# Reading a minibinder interface on a RuvABC endonuclease subunit

The starting design is an 88-residue helical minibinder that lays its second and third helices against the endonuclease subunit of the Holliday junction resolvasome RuvABC from Phyllobacteriaceae. Nothing here has been assayed: the structures and the effects on binding are all computed.

Target sequence: MLILAFDQSIARTGWALYEPPSHSSMMIGSFTSRPETGMTTEEKTAIFCDEIEKLFRAHKPQFVIWEAAAEVIRSFAKQGKEDLLGQHKVQGVTVNADQLILRDIQGHIRHAARARRIPYEAVQPKTWRAAILKNGNLGRDEAKNKAREFCQMLRISVKNDDQAEAVCISLFGAMTQTYRMMQARAA

Starting design: MTARERVIRRASRRAARAFRREQRRNPRKSSGAEDLQLFFSLLREAFRDLSDEGLFPFDDDDGDLSFSEDELFDIAVDAYLQYLRDNA

Folding the sequences together gives this model.
Amino acid sequence: MLILAFDQSIARTGWALYEPPSHSSMMIGSFTSRPETGMTTEEKTAIFCDEIEKLFRAHKPQFVIWEAAAEVIRSFAKQGKEDLLGQHKVQGVTVNADQLILRDIQGHIRHAARARRIPYEAVQPKTWRAAILKNGNLGRDEAKNKAREFCQMLRISVKNDDQAEAVCISLFGAMTQTYRMMQARAA
Amino acid sequence: MTARERVIRRASRRAARAFRREQRRNPRKSSGAEDLQLFFSLLREAFRDLSDEGLFPFDDDDGDLSFSEDELFDIAVDAYLQYLRDNA
């Protein structure tokens, strides 16, 4: 069964197409959703949706997997607004705009799969890093380096870190219970 | 299934079994690179063993069932990835 995997972000989305048991026919690419400065969120999201639609139409994947966005975490008390004649303190609960955008674009991936009745999984970063890179406790930058090393080890050519991570996520996709259950039913 | 595919599957299963035995015998944390290197070595051994046992179904004259080093490496990568799936 053909797996489509994403390591999605507005800056650059990596994608990989993998059909077990062979890795040699793997297709790999990336795209940006912000080719210019000053774009609105709506414009960036529209580009993202257009790009993933091209992939679904061209390749007709049978399983979709992507890296789950982090849960929204309250990082600070919200800053109290006050007259700034002197010192002030930043207090408040804020939601990181990047976290909201990441949740939005994974929702578009989910919708594209659901509209086509394609089974899917959202995978936690720790989970695929543990399974493929043998260390689920890697930080973000460490995981990117290890994903490149892993691709180099397998002689899988990638052009950037997002492609490397998408490759690793695609390999993990074949290890999911959802994928294995579908494969067993297709037999 | 082709004769080529049958030999690859047989060699891959032998390599996976040998790898599992090594992991039980020496239960150490290993890198992916170390694991793939071992898989590649064990896979070459399995192909040599199958050839010595006369289990390649034909010679080059009847059908070319030889494997380049690049092909053997690709088979080893797929065997290693299958091992990961089987032990997930």

Binder helix 3 makes most of the contact. Its Asp70 and Phe73 meet target Arg155, Asp74 and Asp78 meet target His23, and Val77 and Leu81 rest on target Leu154. Further along, Arg85 reaches target Tyr18. From helix 2, Ala33 and Leu36 lean on target Met153, while Asp35 and the loop residue Ser30 engage target Lys134.

## 1. D70N

Binder Asp70, in helix 3, forms a salt bridge with target Arg155, and asparagine removes its charge. Honestly, the mutant looks like a wash in the prediction, so the starting sequence remains the working design. Asn70 only grazes Arg155, which suggests the bridge contributes little.

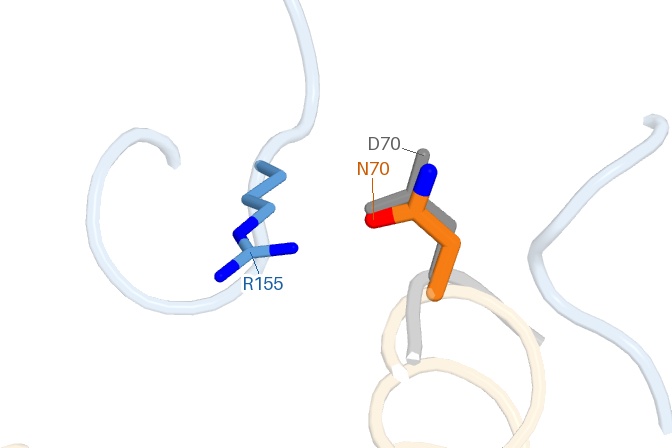
D70N beside target Arg155, with the old side chain gray, the new one orange and the target blue. The close-ups each come from a single predicted structure, whose polar contacts are dashed; some don't hold up in repeat predictions, and the text doesn't count them.

## 2. A33T

Binder Ala33, in helix 2, rests against target Met153. The predicted effect of threonine is neutral for binding, and the working design stands. Thr33 makes only glancing contact with Met153, so its extra atoms apparently find little to do.

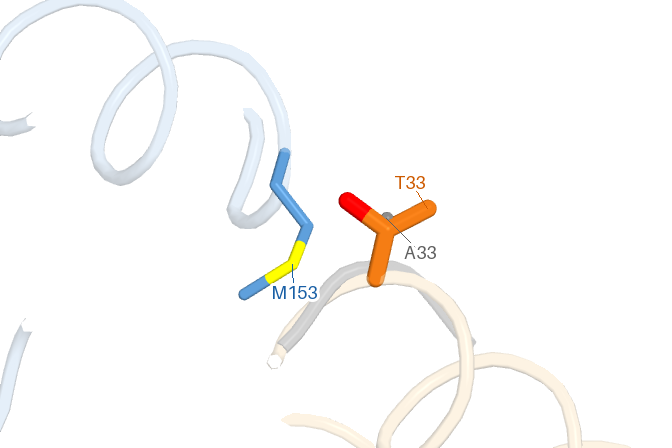
A33T beside target Met153.

## 3. A33T/S68T/R85A

A33T returns with changes to binder Ser68, a loop residue without steady target contact, and Arg85 in helix 3. That arginine hydrogen-bonds to target Tyr18, lies against Ala174 and Met175, and makes a backbone hydrogen bond to Arg180. The computed verdict is an improved binder, and all three changes enter the working design.

Ala85 keeps the Ala174 and Arg180 contacts, Thr33 brushes Met153, and Thr68 stays free. Binder Asp78 trades target Ser22 for Pro21, and binder Phe73 leaves target Leu154. Shedding a long, flexible arginine is a plausible explanation, but R85A is not tested alone.

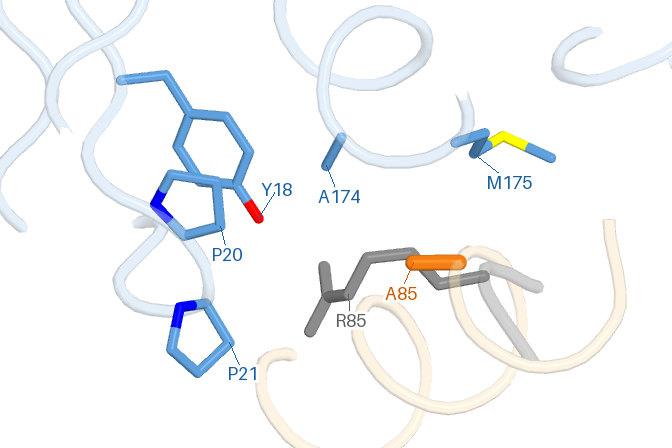
R85A among target Tyr18, Pro20, Pro21, Ala174 and Met175.

## 4. L50Q

Binder Leu50 sits in helix 2 with no lasting target contact. For this binder, L50Q is predicted to be binding-neutral, and it is not kept. Gln50 is equally uninvolved, which probably explains the indifference.

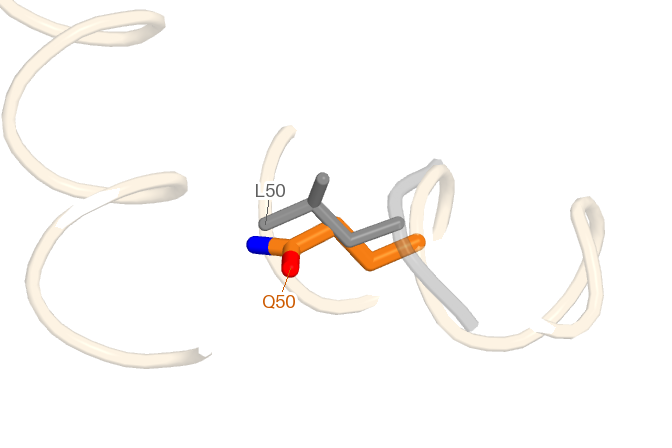
L50Q, with no target residue near enough to draw.

## 5. V77P

Binder Val77, within helix 3, nestles against target His23 and Leu154. Frankly, the modelled mutant looks like a large step backward, and it is dropped. Pro77 touches the same residues, but the binder loses contacts from Ser30 to target Lys134, Asp74 to His23 and Ala85 to Ala174, despite gains elsewhere. Proline lacks the backbone NH a helix needs, so it likely distorts this one.

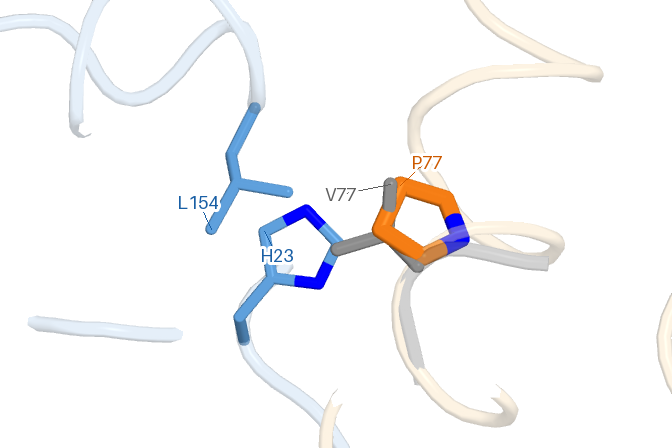
V77P against target His23 and Leu154.

## 6. T33Y/D74N/Q82I

Binder Thr33 skims target Met153, while in helix 3 Asp74 lies against target His23 and Gln82 just reaches Pro21. The predicted effect is unfavorable for binding, and none is kept. Tyr33, Asn74 and Ile82 all sit against those same partners, and further packing appears, including binder Leu84 on target Met175. The contacts do not explain the loss.

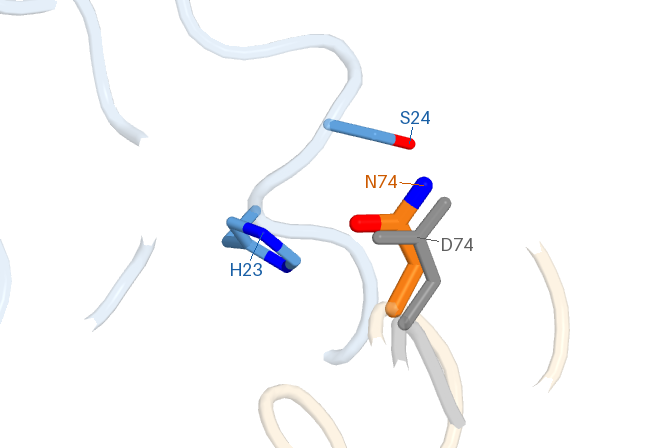
D74N beside target His23 and Ser24.

## 7. T33V/F73R/A85R

Here the binder changes at Thr33, lightly touching target Met153; Phe73, lying against Arg155; and Ala85, contacting Ala174 and Arg180. The prediction is an impaired binder, so the working design stays.

Val33 meets target Glu149, Phe150 and Met153, and Arg85 regains Tyr18. However, Arg73 brings a positive charge close to Arg155, and binder Ser30 and Asp35 lose their bonds to target Lys134. Repulsion and the restored Arg85 are both reasonable suspects.

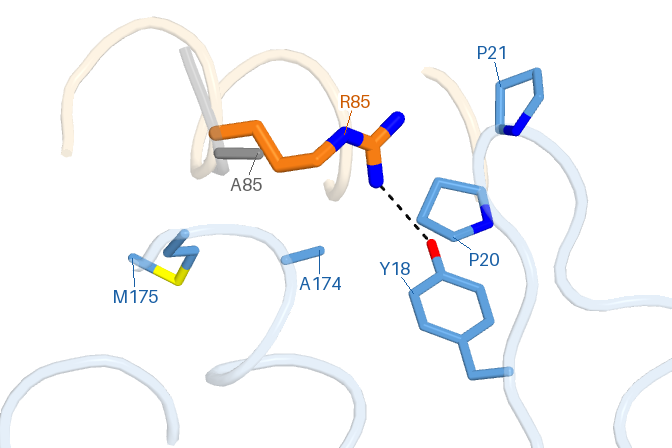
A85R among target Tyr18, Pro20, Pro21, Ala174 and Met175.

## 8. D78V/L81W/D86G

All three lie in binder helix 3. Asp78 touches target Pro21 and hydrogen-bonds to the side chain and backbone of His23, Leu81 rests on Leu154 and Leu171, and Asp86 has a backbone hydrogen bond to Arg180. The combination is predicted to hinder binding severely and is discarded.

The mutant cannot be placed reliably on the target. Lost hydrogen bonds, an oversized tryptophan and a helix-loosening glycine could each contribute.

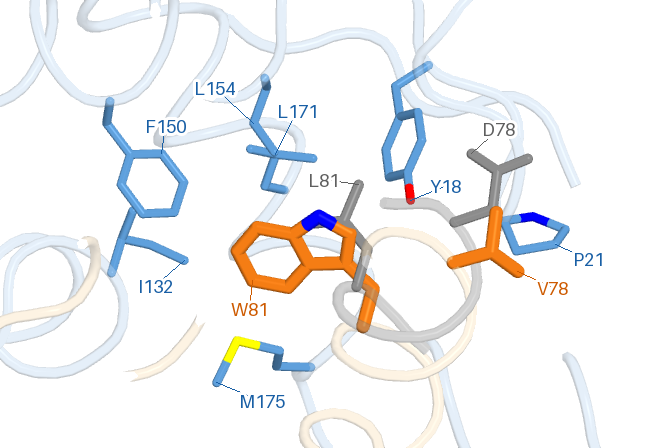
L81W and D78V with target Tyr18, Pro21, Ile132, Phe150, Leu154, Leu171 and Met175.

## 9. D74P

Binder Asp74 contacts target His23 from helix 3. In the model, this mutant looks like a major setback, and it is not kept. Pro74 hardly reaches His23, and binder Ser30 loses its bond to target Lys134, although packing on Met153 and Leu154 increases. As at position 77, a disturbed helix is the likely cost.

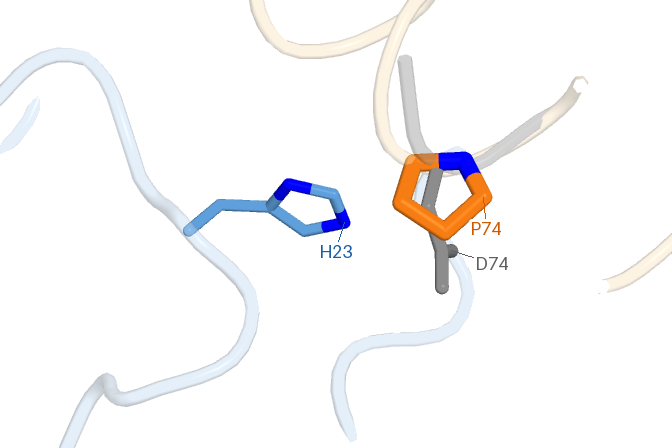
D74P beside target His23.

## 10. L36H

Binder Leu36, in helix 2, leans on target Met153. The computed effect is strongly unfavorable for binding, so leucine stays. His36 touches both Met153 and Leu154, while binder Ser30 lets go of target Lys134. A bulky, polar ring probably fits poorly against these greasy side chains.

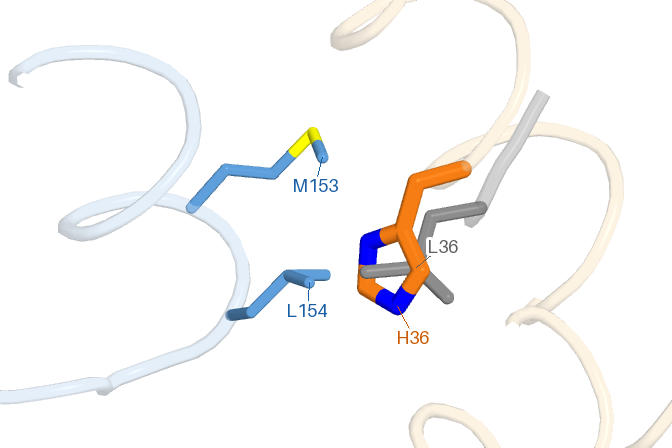
L36H against target Met153 and Leu154.

## 11. D74S

Binder Asp74, against target His23, now becomes serine. The predicted verdict is an equivalent binder, and the working design is unchanged. Ser74 merely brushes target His23 and Ser24. The aspartate therefore seems dispensable, supporting the idea that proline's problem here is its backbone.

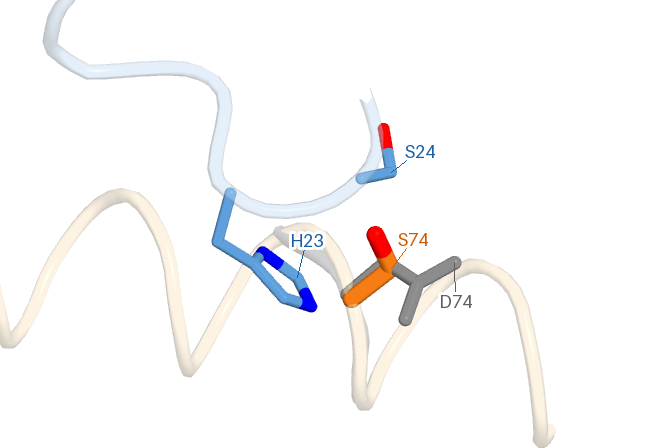
D74S beside target His23 and Ser24.

## 12. S30Y

Binder Ser30, in the loop before helix 2, makes a backbone hydrogen bond to target Lys134. For this binder, S30Y is expected to hinder binding, and it is set aside. Tyr30 finds no steady partner, and the salt bridge from binder Asp35 to Lys134 also goes. The large ring may reposition the loop without offering enough in return.

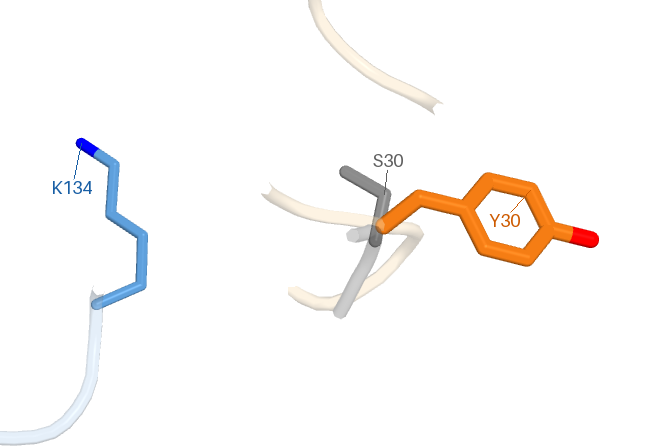
S30Y near target Lys134.

## 13. F47L/D61I/F73R

Binder Phe47 in helix 2 and Asp61 in a loop have no persistent target contact, whereas Phe73 lies against target Arg155. Honestly, the prediction looks like a long step backward, and all three are dropped.

Arg73 again sits near the like-charged Arg155, and binder Ser30 loses target Lys134. Leu47 and Ile61 remain off the interface but might unsettle the binder's own fold, so repulsion may be only part of it.

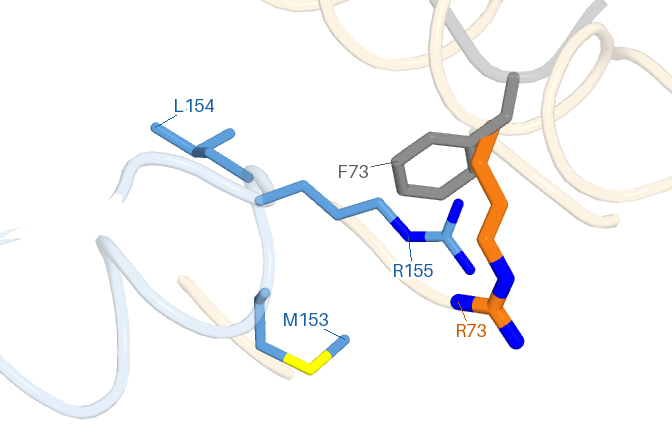
F73R with target Met153, Leu154 and Arg155.

## 14. L36F/F73I/V77E

Binder Leu36 touches target Met153, Phe73 touches Arg155, and Val77 touches His23 and Leu154. The modelled effect is highly unfavorable for binding, and nothing carries forward. No dependable bound arrangement emerges. Burying glutamate against Leu154 and crowding position 36 are plausible causes, though the changes cannot be separated.

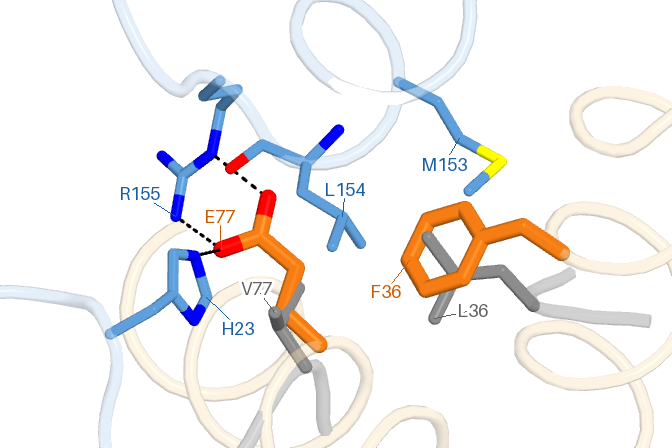
V77E and L36F with target His23, Met153, Leu154 and Arg155.

## 15. S31N/V77L/D78N

Binder loop residue Ser31 grazes target Lys134, Val77 sits on His23 and Leu154, and Asp78 touches Pro21 while hydrogen-bonding to His23. The computed verdict is a poorer binder, so the working design holds.

The binder shifts on the target. Asn31 skims Leu133, Lys134, Lys146 and Glu149, Leu77 additionally reaches Leu171, and Asn78 keeps Pro21 but loses the His23 hydrogen bonds. Binder Asp70 also loses its salt bridge. The missing His23 bonds, or extra bulk at 77, may be responsible.

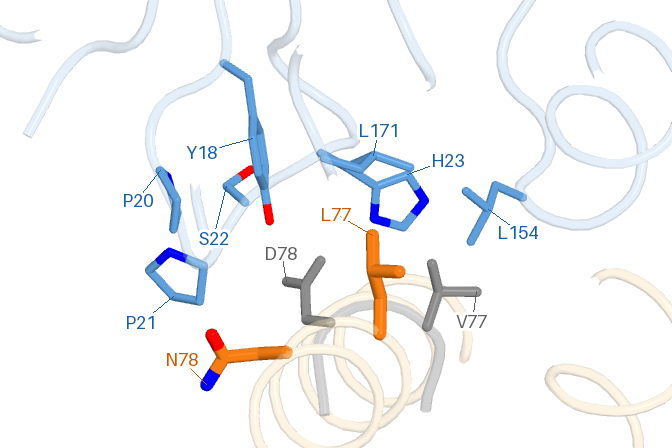
V77L and D78N with target Tyr18, Pro20, Pro21, Ser22, His23, Leu154 and Leu171.

## 16. F73Q

Binder Phe73, against target Arg155, now changes alone. F73Q is predicted to hinder binding and is not kept. Gln73 stays against Arg155 and adds a hydrogen bond to it, yet the binder loses its bonds to target Lys134 and the Asp78 contact with Pro21. An aromatic face seems to suit this arginine better than a flexible amide does.

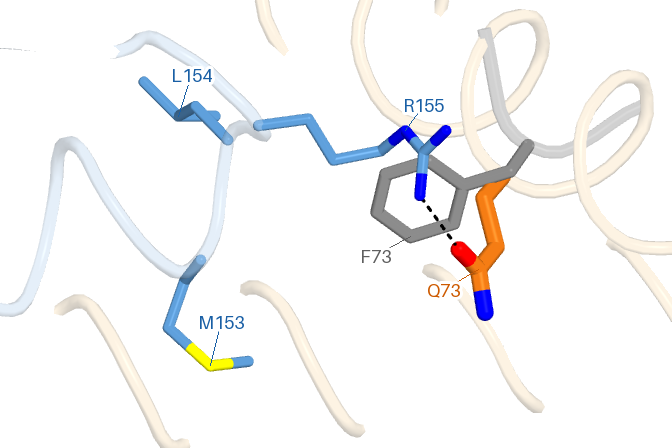
F73Q with target Met153, Leu154 and Arg155.

## 17. L36A

Binder Leu36, resting on target Met153, becomes alanine. In the prediction, this mutant looks like an improvement, and it becomes the working design.

Ala36 scarcely touches Met153 and Leu154, but binder Thr33 and Gln37 settle onto Met153, and binder Gly32 forms a backbone-to-backbone hydrogen bond with target Leu133. A small residue probably lets helix 2 seat more closely, consistent with the poor showing of histidine and of the mutant containing phenylalanine here. The Ser30 and Asp35 bonds to target Lys134 disappear, so they appear not to be essential.

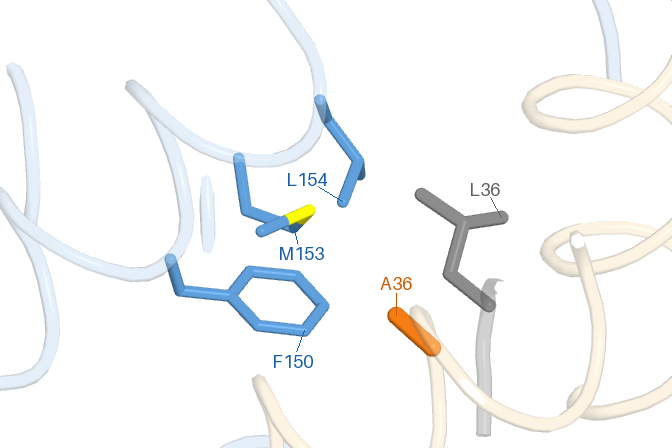
L36A with target Phe150, Met153 and Leu154.

## What the predictions favor

The best design overall is A33T/L36A/S68T/R85A, predicted to bind far better than the start and modelled with a confident interface.

Final design: MTARERVIRRASRRAARAFRREQRRNPRKSSGTEDAQLFFSLLREAFRDLSDEGLFPFDDDDGDLSFTEDELFDIAVDAYLQYLADNA

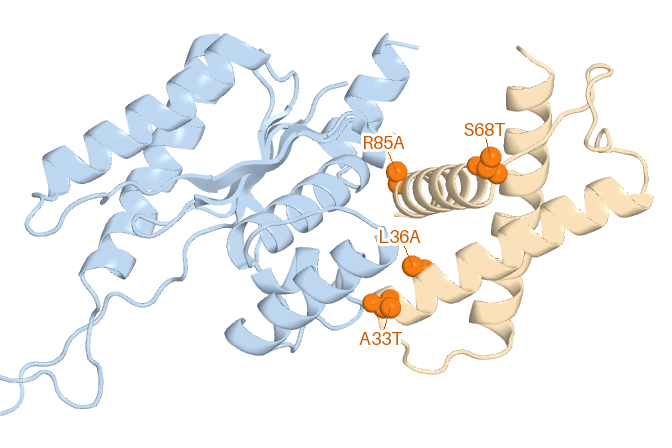
The final complex, with the target pale blue, the binder pale orange and side chains that differ from the start as orange spheres.

The predictions favor an unbroken helix 3 with a hydrophobic face. Binder Val77 covers target His23 and Leu154, Leu81 meets Tyr18 and Leu171, Tyr80 meets Phe150, and Leu84 and Ala88 meet Met175. Alongside these, they favor aromatic Phe73 against target Leu154 and Arg155, and Asp78 hydrogen-bonded to His23, though positions 78 and 81 are changed only in combinations. Helix 2 does best with a small residue at 36, leaving Thr33, Gln37 and Phe40 to gather around target Met153. Alanine at 85 is also favored, on less direct evidence.

Binder positions 70 and 74 tolerate asparagine and serine respectively, and position 50 accepts glutamine. The models argue against proline within helix 3, bulky rings at 30 or 36, glutamine at 73, and probably positive charge at 73 or negative charge at 77. On this target, well-seated helices appear to matter more than additional contacts.